Student: An isoleucine sits on a strand of the target, just after an aspartate and an arginine. How does a nanobody engage a site like that? The target is a CheW-like domain-containing protein from candidate division NC10.

Target sequence: MMADPLALEVLCFRLGGILWGIEAEQVDRIARPEETLDDPLLDPARVLGVAPRDSTSGQRLLLRPGAARVVLPVDEILDLVSLSTNDLAALPPLIAGALPDERIWGVGKMGDEVLLLLDVATLCGAKTQAGDMAGREEG

Starting nanobody: QVQLQESGGGLVQPGGSLRLSCAASGDTSDIYLEGWYRQSPGKQRELVATIFNDYPFNHVYSVKGRFTISRENAKNAWYLQMNSLKPEDTGVYYCHARFRGRGDSWGQGTQVTVSS

Folding the sequences together gives this model.
Amino acid sequence: MMADPLALEVLCFRLGGILWGIEAEQVDRIARPEETLDDPLLDPARVLGVAPRDSTSGQRLLLRPGAARVVLPVDEILDLVSLSTNDLAALPPLIAGALPDERIWGVGKMGDEVLLLLDVATLCGAKTQAGDMAGREEG
Amino acid sequence: QVQLQESGGGLVQPGGSLRLSCAASGDTSDIYLEGWYRQSPGKQRELVATIFNDYPFNHVYSVKGRFTISRENAKNAWYLQMNSLKPEDTGVYYCHARFRGRGDSWGQGTQVTVSS
């Protein structure tokens, strides 16, 4: 059916000045502008180590890292691309050791740009907002 | 059980326009990705435009500002409006749909020929 069975459909976006990619099947959908969402909101600083550049963009991804859906705010949704095996590489061990965690499974090449490939399943393991609140005690 | 049928292809002069239509039949309730691909002679099939869960990517680098994808929800149909056509746009155009948990469907293709 597919022309290249090893190709990945990847949703590309900017967040914190970095170009990211997520395999499209791991994305539930793109939120509509002004849509009210009750799903838990991921904090990019906690889960990815980046601060959004445009906190008023309103662009958000709905992700399903496990059974529950979560929201990832982004700065700019760019494109949906098909990356072949020639466009993909694993993180080199030295580079992997320099990154804040293992949520990034590889890099993709898109023209002259490099995108970091995000593993949505590991975001559910982060569950920083929900799990962090359960253990807190004030004063 | 979901079938896609393209229409609207044909022969057109450079600078002309065509509107391709894709009609889906069967159970379309869990489509999350609709699109158009094309295949030029001697080349691999390439993505032209897509709609991802009602979010259109109407811009594909190779056809900047000339092609627009749209969807008509009431008709289970989506379209590719192709303006300012060039000879390099010649090829077979395929509509495509991806279903959550059920894989992909492809049309049989419609020929677009841009020639004097």

Tutor: That is target I30, met by binder F52 and Y55 in CDR2. Both chains are numbered sequentially, without an antibody scheme. All structures and changes in binding here come from prediction, not measurement. Each variant mutates the template, our best binder so far.

Student: What do Y32R and D104W do?

Tutor: They rank far lower. Binder Y32 in CDR1 only grazes target A24 and E25, and D104 in CDR3 has no steady partner. The variant cannot be placed reliably, and those sparse contacts don't explain why.

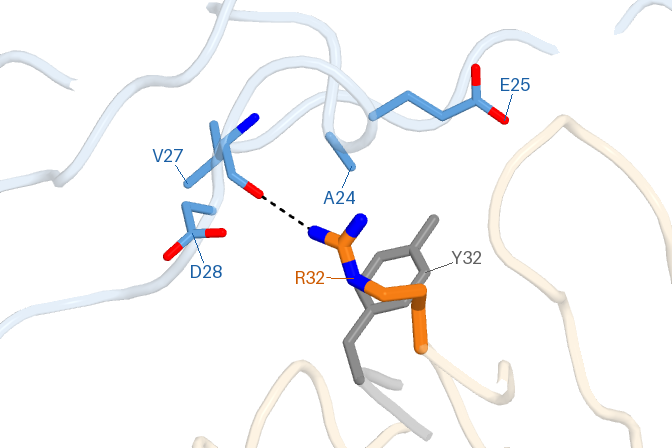
Y32R near target A24 and E25, with the old side chain gray, the new orange and target residues blue. Each close-up shows one of several predicted models, with close polar atoms joined by dashes; only those that persist from model to model count as bonds in the text.

Student: And F52L, N53R, D54N and R102G?

Tutor: They are predicted to diminish binding sharply. Binder F52 lies against target A24, V27 and I30, while N53 hydrogen-bonds to the target's D28 backbone. The other two lack stable contacts. No dependable complex emerges to single out a culprit.

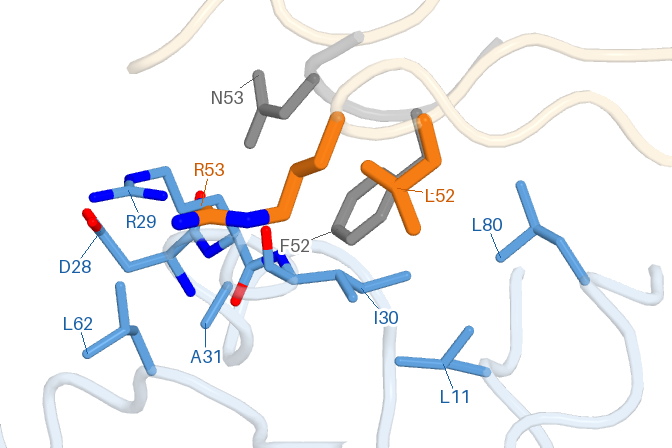
F52L and N53R, overlaid on the template's pose, near target D28, R29 and I30.

Student: What about F57L alone?

Tutor: It scores below the template. The binder's F57 ring covers target L11, I77, D79 and L80, a largely hydrophobic strand surface. Leucine probably fills it less well, though its placement is uncertain.

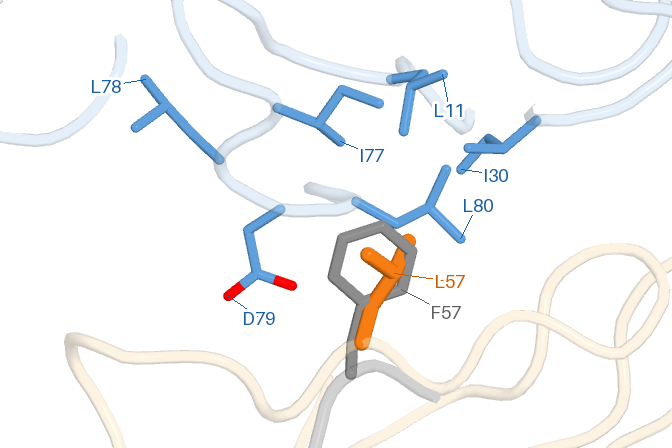
F57L beside target L11, I77 and L80.

Student: How do Y32G, F52H, F57W and D104Y fare?

Tutor: They are predicted to be very damaging. Two phenylalanines facing hydrophobic target residues change at once, one becoming more polar, the other bulkier. Either could hurt, but the binding geometry is unresolved.

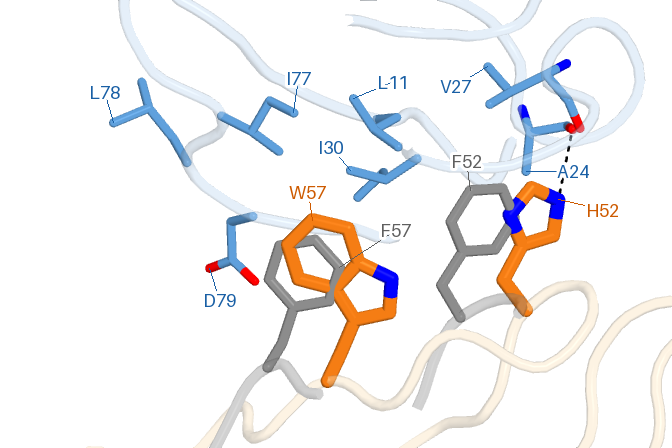
F57W and F52H near target L11, V27 and I77.

Student: Y32M with R100N?

Tutor: That pair is expected to reduce affinity. Binder R100 in CDR3 hydrogen-bonds to the target's D28 backbone. Asparagine may fall short, but there is no trustworthy structure, and Y32M could contribute.

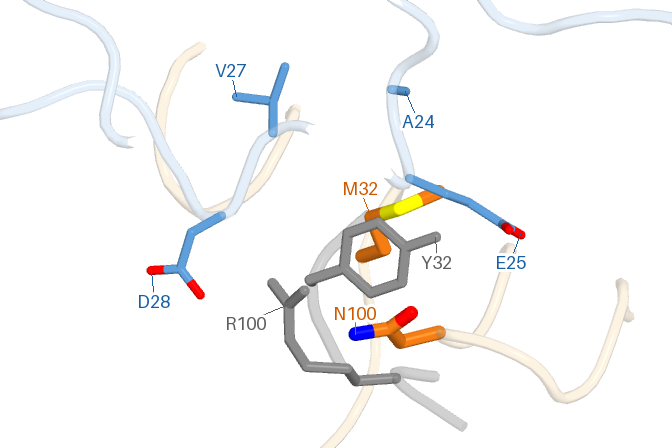
R100N and Y32M near target E25 and D28.

Student: What happens with Y32K, F52I, Y55K and R98Y?

Tutor: The variant ranks far lower and finds no convincing position. Binder Y55 rests on target I30 and I77, where lysine's charge seems ill suited. Binder R98 also loses its charge near target E9, so the causes are entangled.

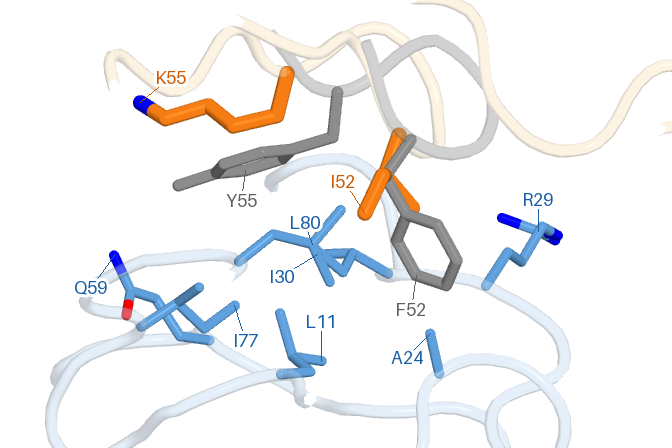
F52I and Y55K, overlaid on the template's pose, near target I30 and I77.

Student: And F52Q with Y55F?

Tutor: They are predicted to diminish binding. Binder F55 still meets target I30 and I77, while Q52 exchanges the old ring's hydrophobic contacts for a hydrogen bond to the target's V27 backbone. That looks like a poor trade, although the lost tyrosine hydroxyl may also matter.

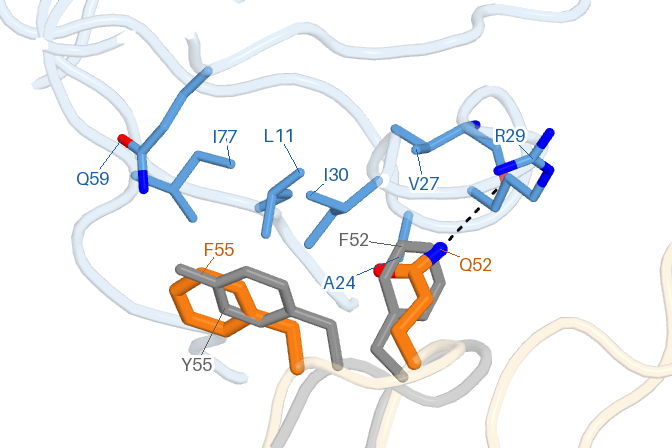
F52Q and Y55F near target V27, I30 and I77.

Student: What does F57K do?

Tutor: It is expected to reduce affinity greatly. No reliable complex is modelled, but burying a charge among target L11, I77 and L80, where the ring sits, would probably be costly.

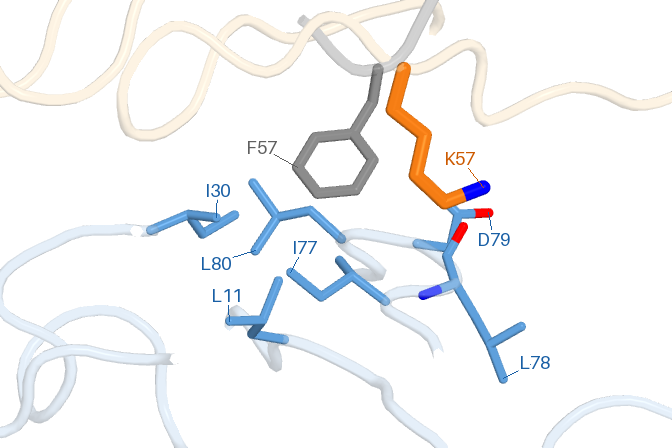
F57K, overlaid on the template's pose, near target L11, I77 and L80.

Student: How about L33W?

Tutor: It ranks lower. Binder L33 in CDR1 leans on target L80. Tryptophan may be too large there, though the model cannot settle its placement.

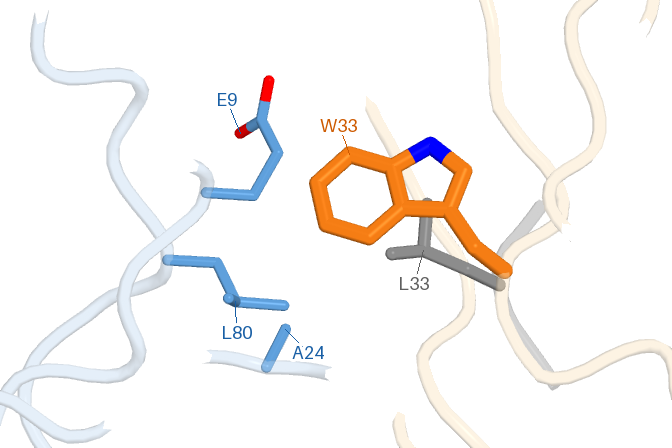
L33W near target E9 and L80.

Student: What about F52L with D54N?

Tutor: They are predicted to boost binding, and this variant becomes the template. Binder L52 keeps target V27 and exchanges A24 and I30 for L11 and L80. Binder N54 has no steady contact, but N53 gains a hydrogen bond to the target's V27 backbone. Perhaps the loop seats better, though neither mutation is isolated. Both appeared earlier with N53R and R102G, which implicates one or both of those in that loss.

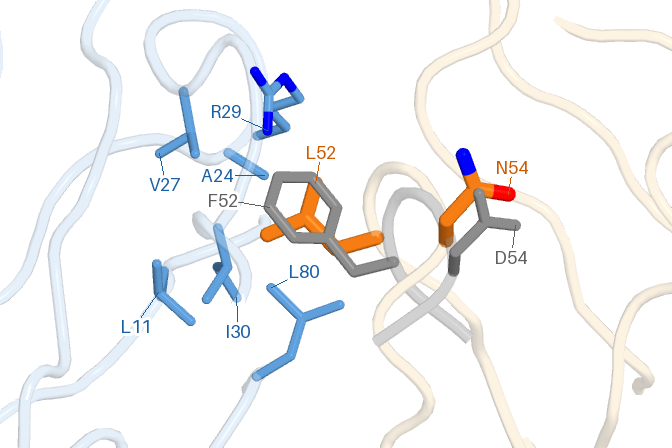
F52L and D54N near target L11, V27 and L80.

Student: And Y32P with N53I?

Tutor: They score far below the new template, with no clear binding arrangement. Binder Y32 now rests against target A24 and E25, and proline removes that ring while constraining CDR1. Isoleucine cannot make side-chain hydrogen bonds to the target's V27 and D28 backbone, and its branching might crowd the loop.

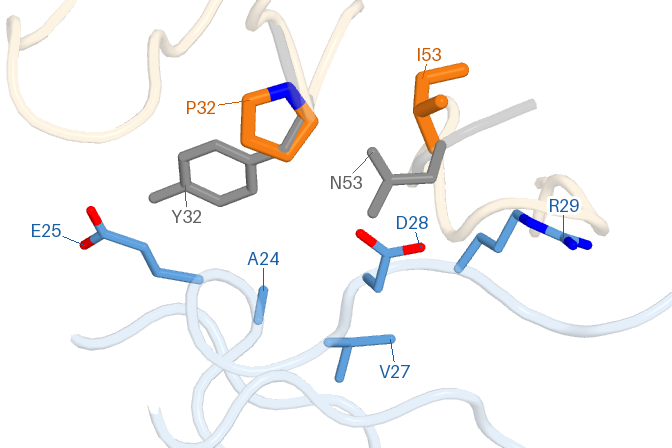
N53I and Y32P, overlaid on the template's pose, near target A24, V27 and D28.

Student: What does N53G do?

Tutor: It is expected to enhance affinity and is carried forward. Glycine gives up those hydrogen bonds and merely brushes target D28 and R29. However, binder N54 now bonds to the target's I30 backbone, and L52 gains target A24. Glycine's small size and flexibility plausibly let its neighbours fit better.

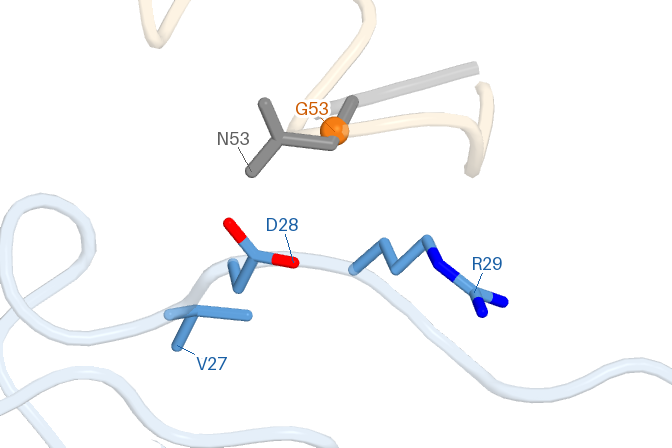
N53G beside target V27, D28 and R29.

Student: N54I together with Y55I?

Tutor: That is predicted to be very damaging. Binder I54 loses the bond to the target's I30 backbone. Binder I55 keeps target I30, but neither it nor F57 reaches target I77 any longer. Both polar and hydrophobic losses probably count.

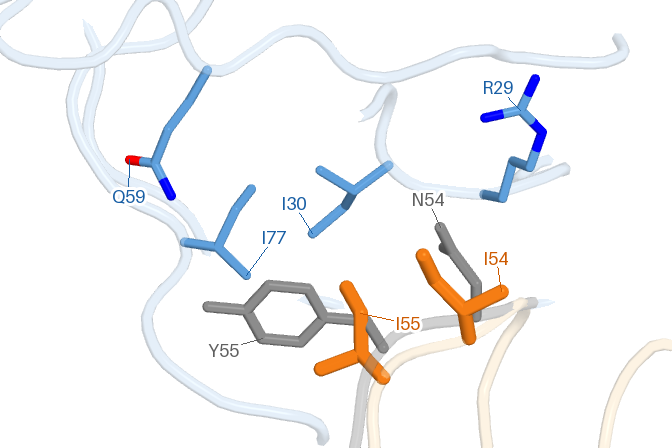
Y55I and N54I near target I30 and I77.

Student: How do T50V and F57L compare?

Tutor: They rank far lower, and the complex is uncertain. Binder T50 only skims target L80, whereas F57 spans the hydrophobic patch. F57L alone scored below an earlier template, making it the likelier cause.

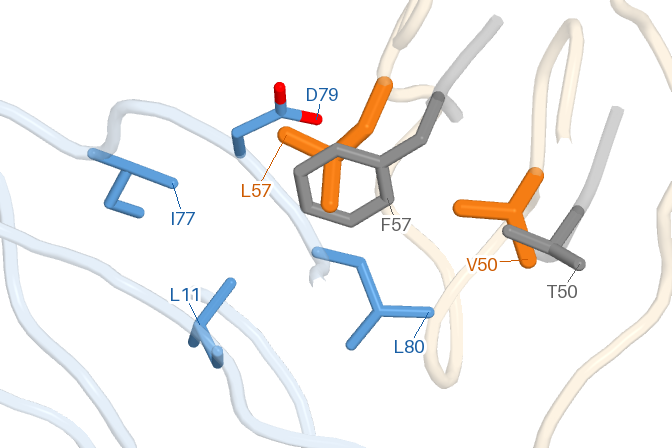
F57L and T50V near target I77 and L80.

Student: And L33V with R100T?

Tutor: They score below the template. Binder position 33 shifts from target E9 to L80. Binder T100 still touches target E25, but lacks arginine's hydrogen bonds to the E25 and V27 backbone. It also escapes the like charge of target R64, so these mixed changes leave the cause unclear.

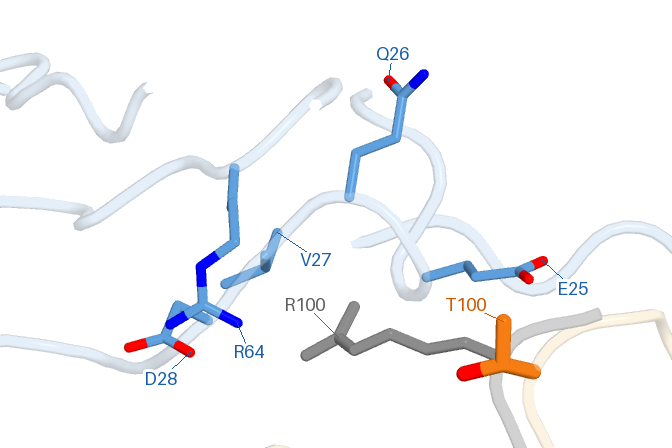
R100T near target E25, V27 and R64.

Student: What about Y55L, F99L, R100S and D104S?

Tutor: Together they are predicted to be advantageous, and all enter the template. Binder L55 retains target I30 and I77 and adds L11, while binder L33 gains target L80. R100S sacrifices backbone bonds but removes a positive charge near target R64. Binder positions 99 and 104 have no steady contacts before or after, and W106 loses target M2. Better hydrophobic fit and less repulsion may outweigh the losses, but no mutation earns individual credit.

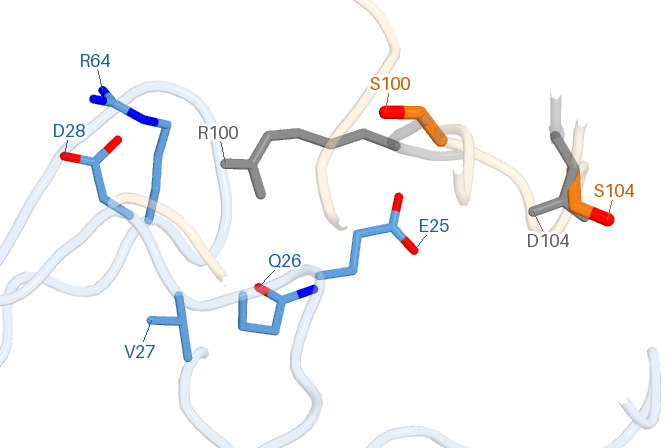
R100S and D104S with target E25, V27 and R64.

Student: And L33V, L52F, N54S and L55I?

Tutor: They are expected to reduce affinity steeply, leaving no credible docking. Three binder leucines that between them contact target L11, V27, I30, I77 and L80 change shape, and serine may be too short to reach the target's I30 backbone. Their effects cannot be separated.

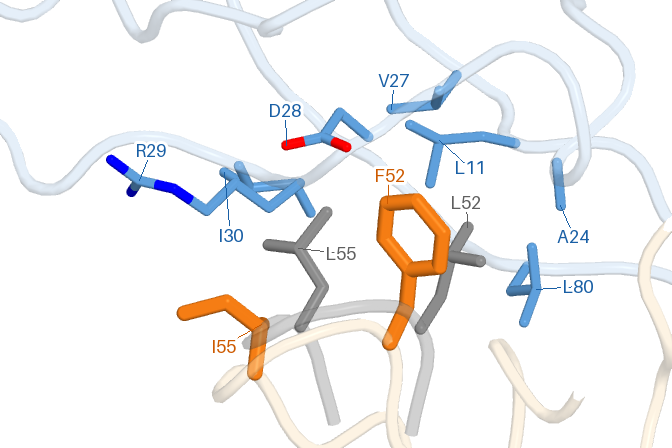
L52F and L55I near target L11, V27 and I30.

Student: Which design is best overall?

Tutor: The one carrying F52L, N53G, D54N, Y55L, F99L, R100S and D104S. It ranks far higher than the start, and its interface is predicted with confidence.

Final nanobody: QVQLQESGGGLVQPGGSLRLSCAASGDTSDIYLEGWYRQSPGKQRELVATILGNLPFNHVYSVKGRFTISRENAKNAWYLQMNSLKPEDTGVYYCHARLSGRGSSWGQGTQVTVSS

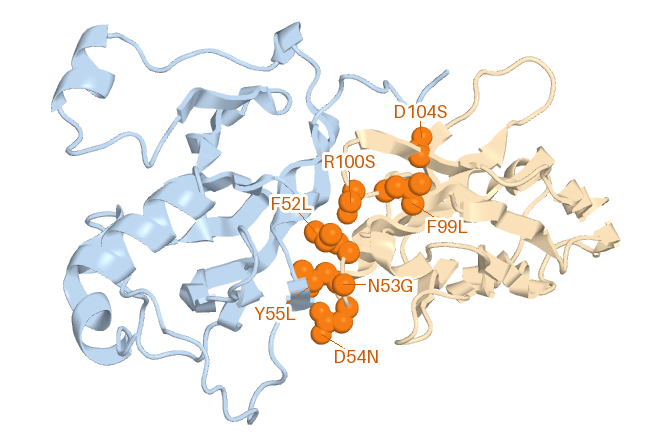
The final complex, with the target pale blue, the binder pale orange and side chains that differ from the start as orange spheres.

Student: So what does this target want from a binder?

Tutor: The predictions favor a hydrophobic CDR2 face: leucine at 52 against target L11, A24 and V27, leucine at 55 against target L11, I30 and I77, and phenylalanine at 57 over target L11, I77, D79 and L80. Within that loop they favor glycine at 53 and an asparagine at 54 that bonds to the target's I30 backbone.

Around this core, binder Y32 meets target A24 and E25, L33 meets target E9 and L80, and framework Y37 and W106 touch the target's N-terminal loop. Binder R98 forms a salt bridge with target E9 and bonds to the target's A7 backbone.

The predictions disfavor lysine or leucine at binder position 57 and tryptophan at 33. Isoleucine at 52 through 55 and replacements of Y32 also look unpromising, though that evidence comes only from combined mutations.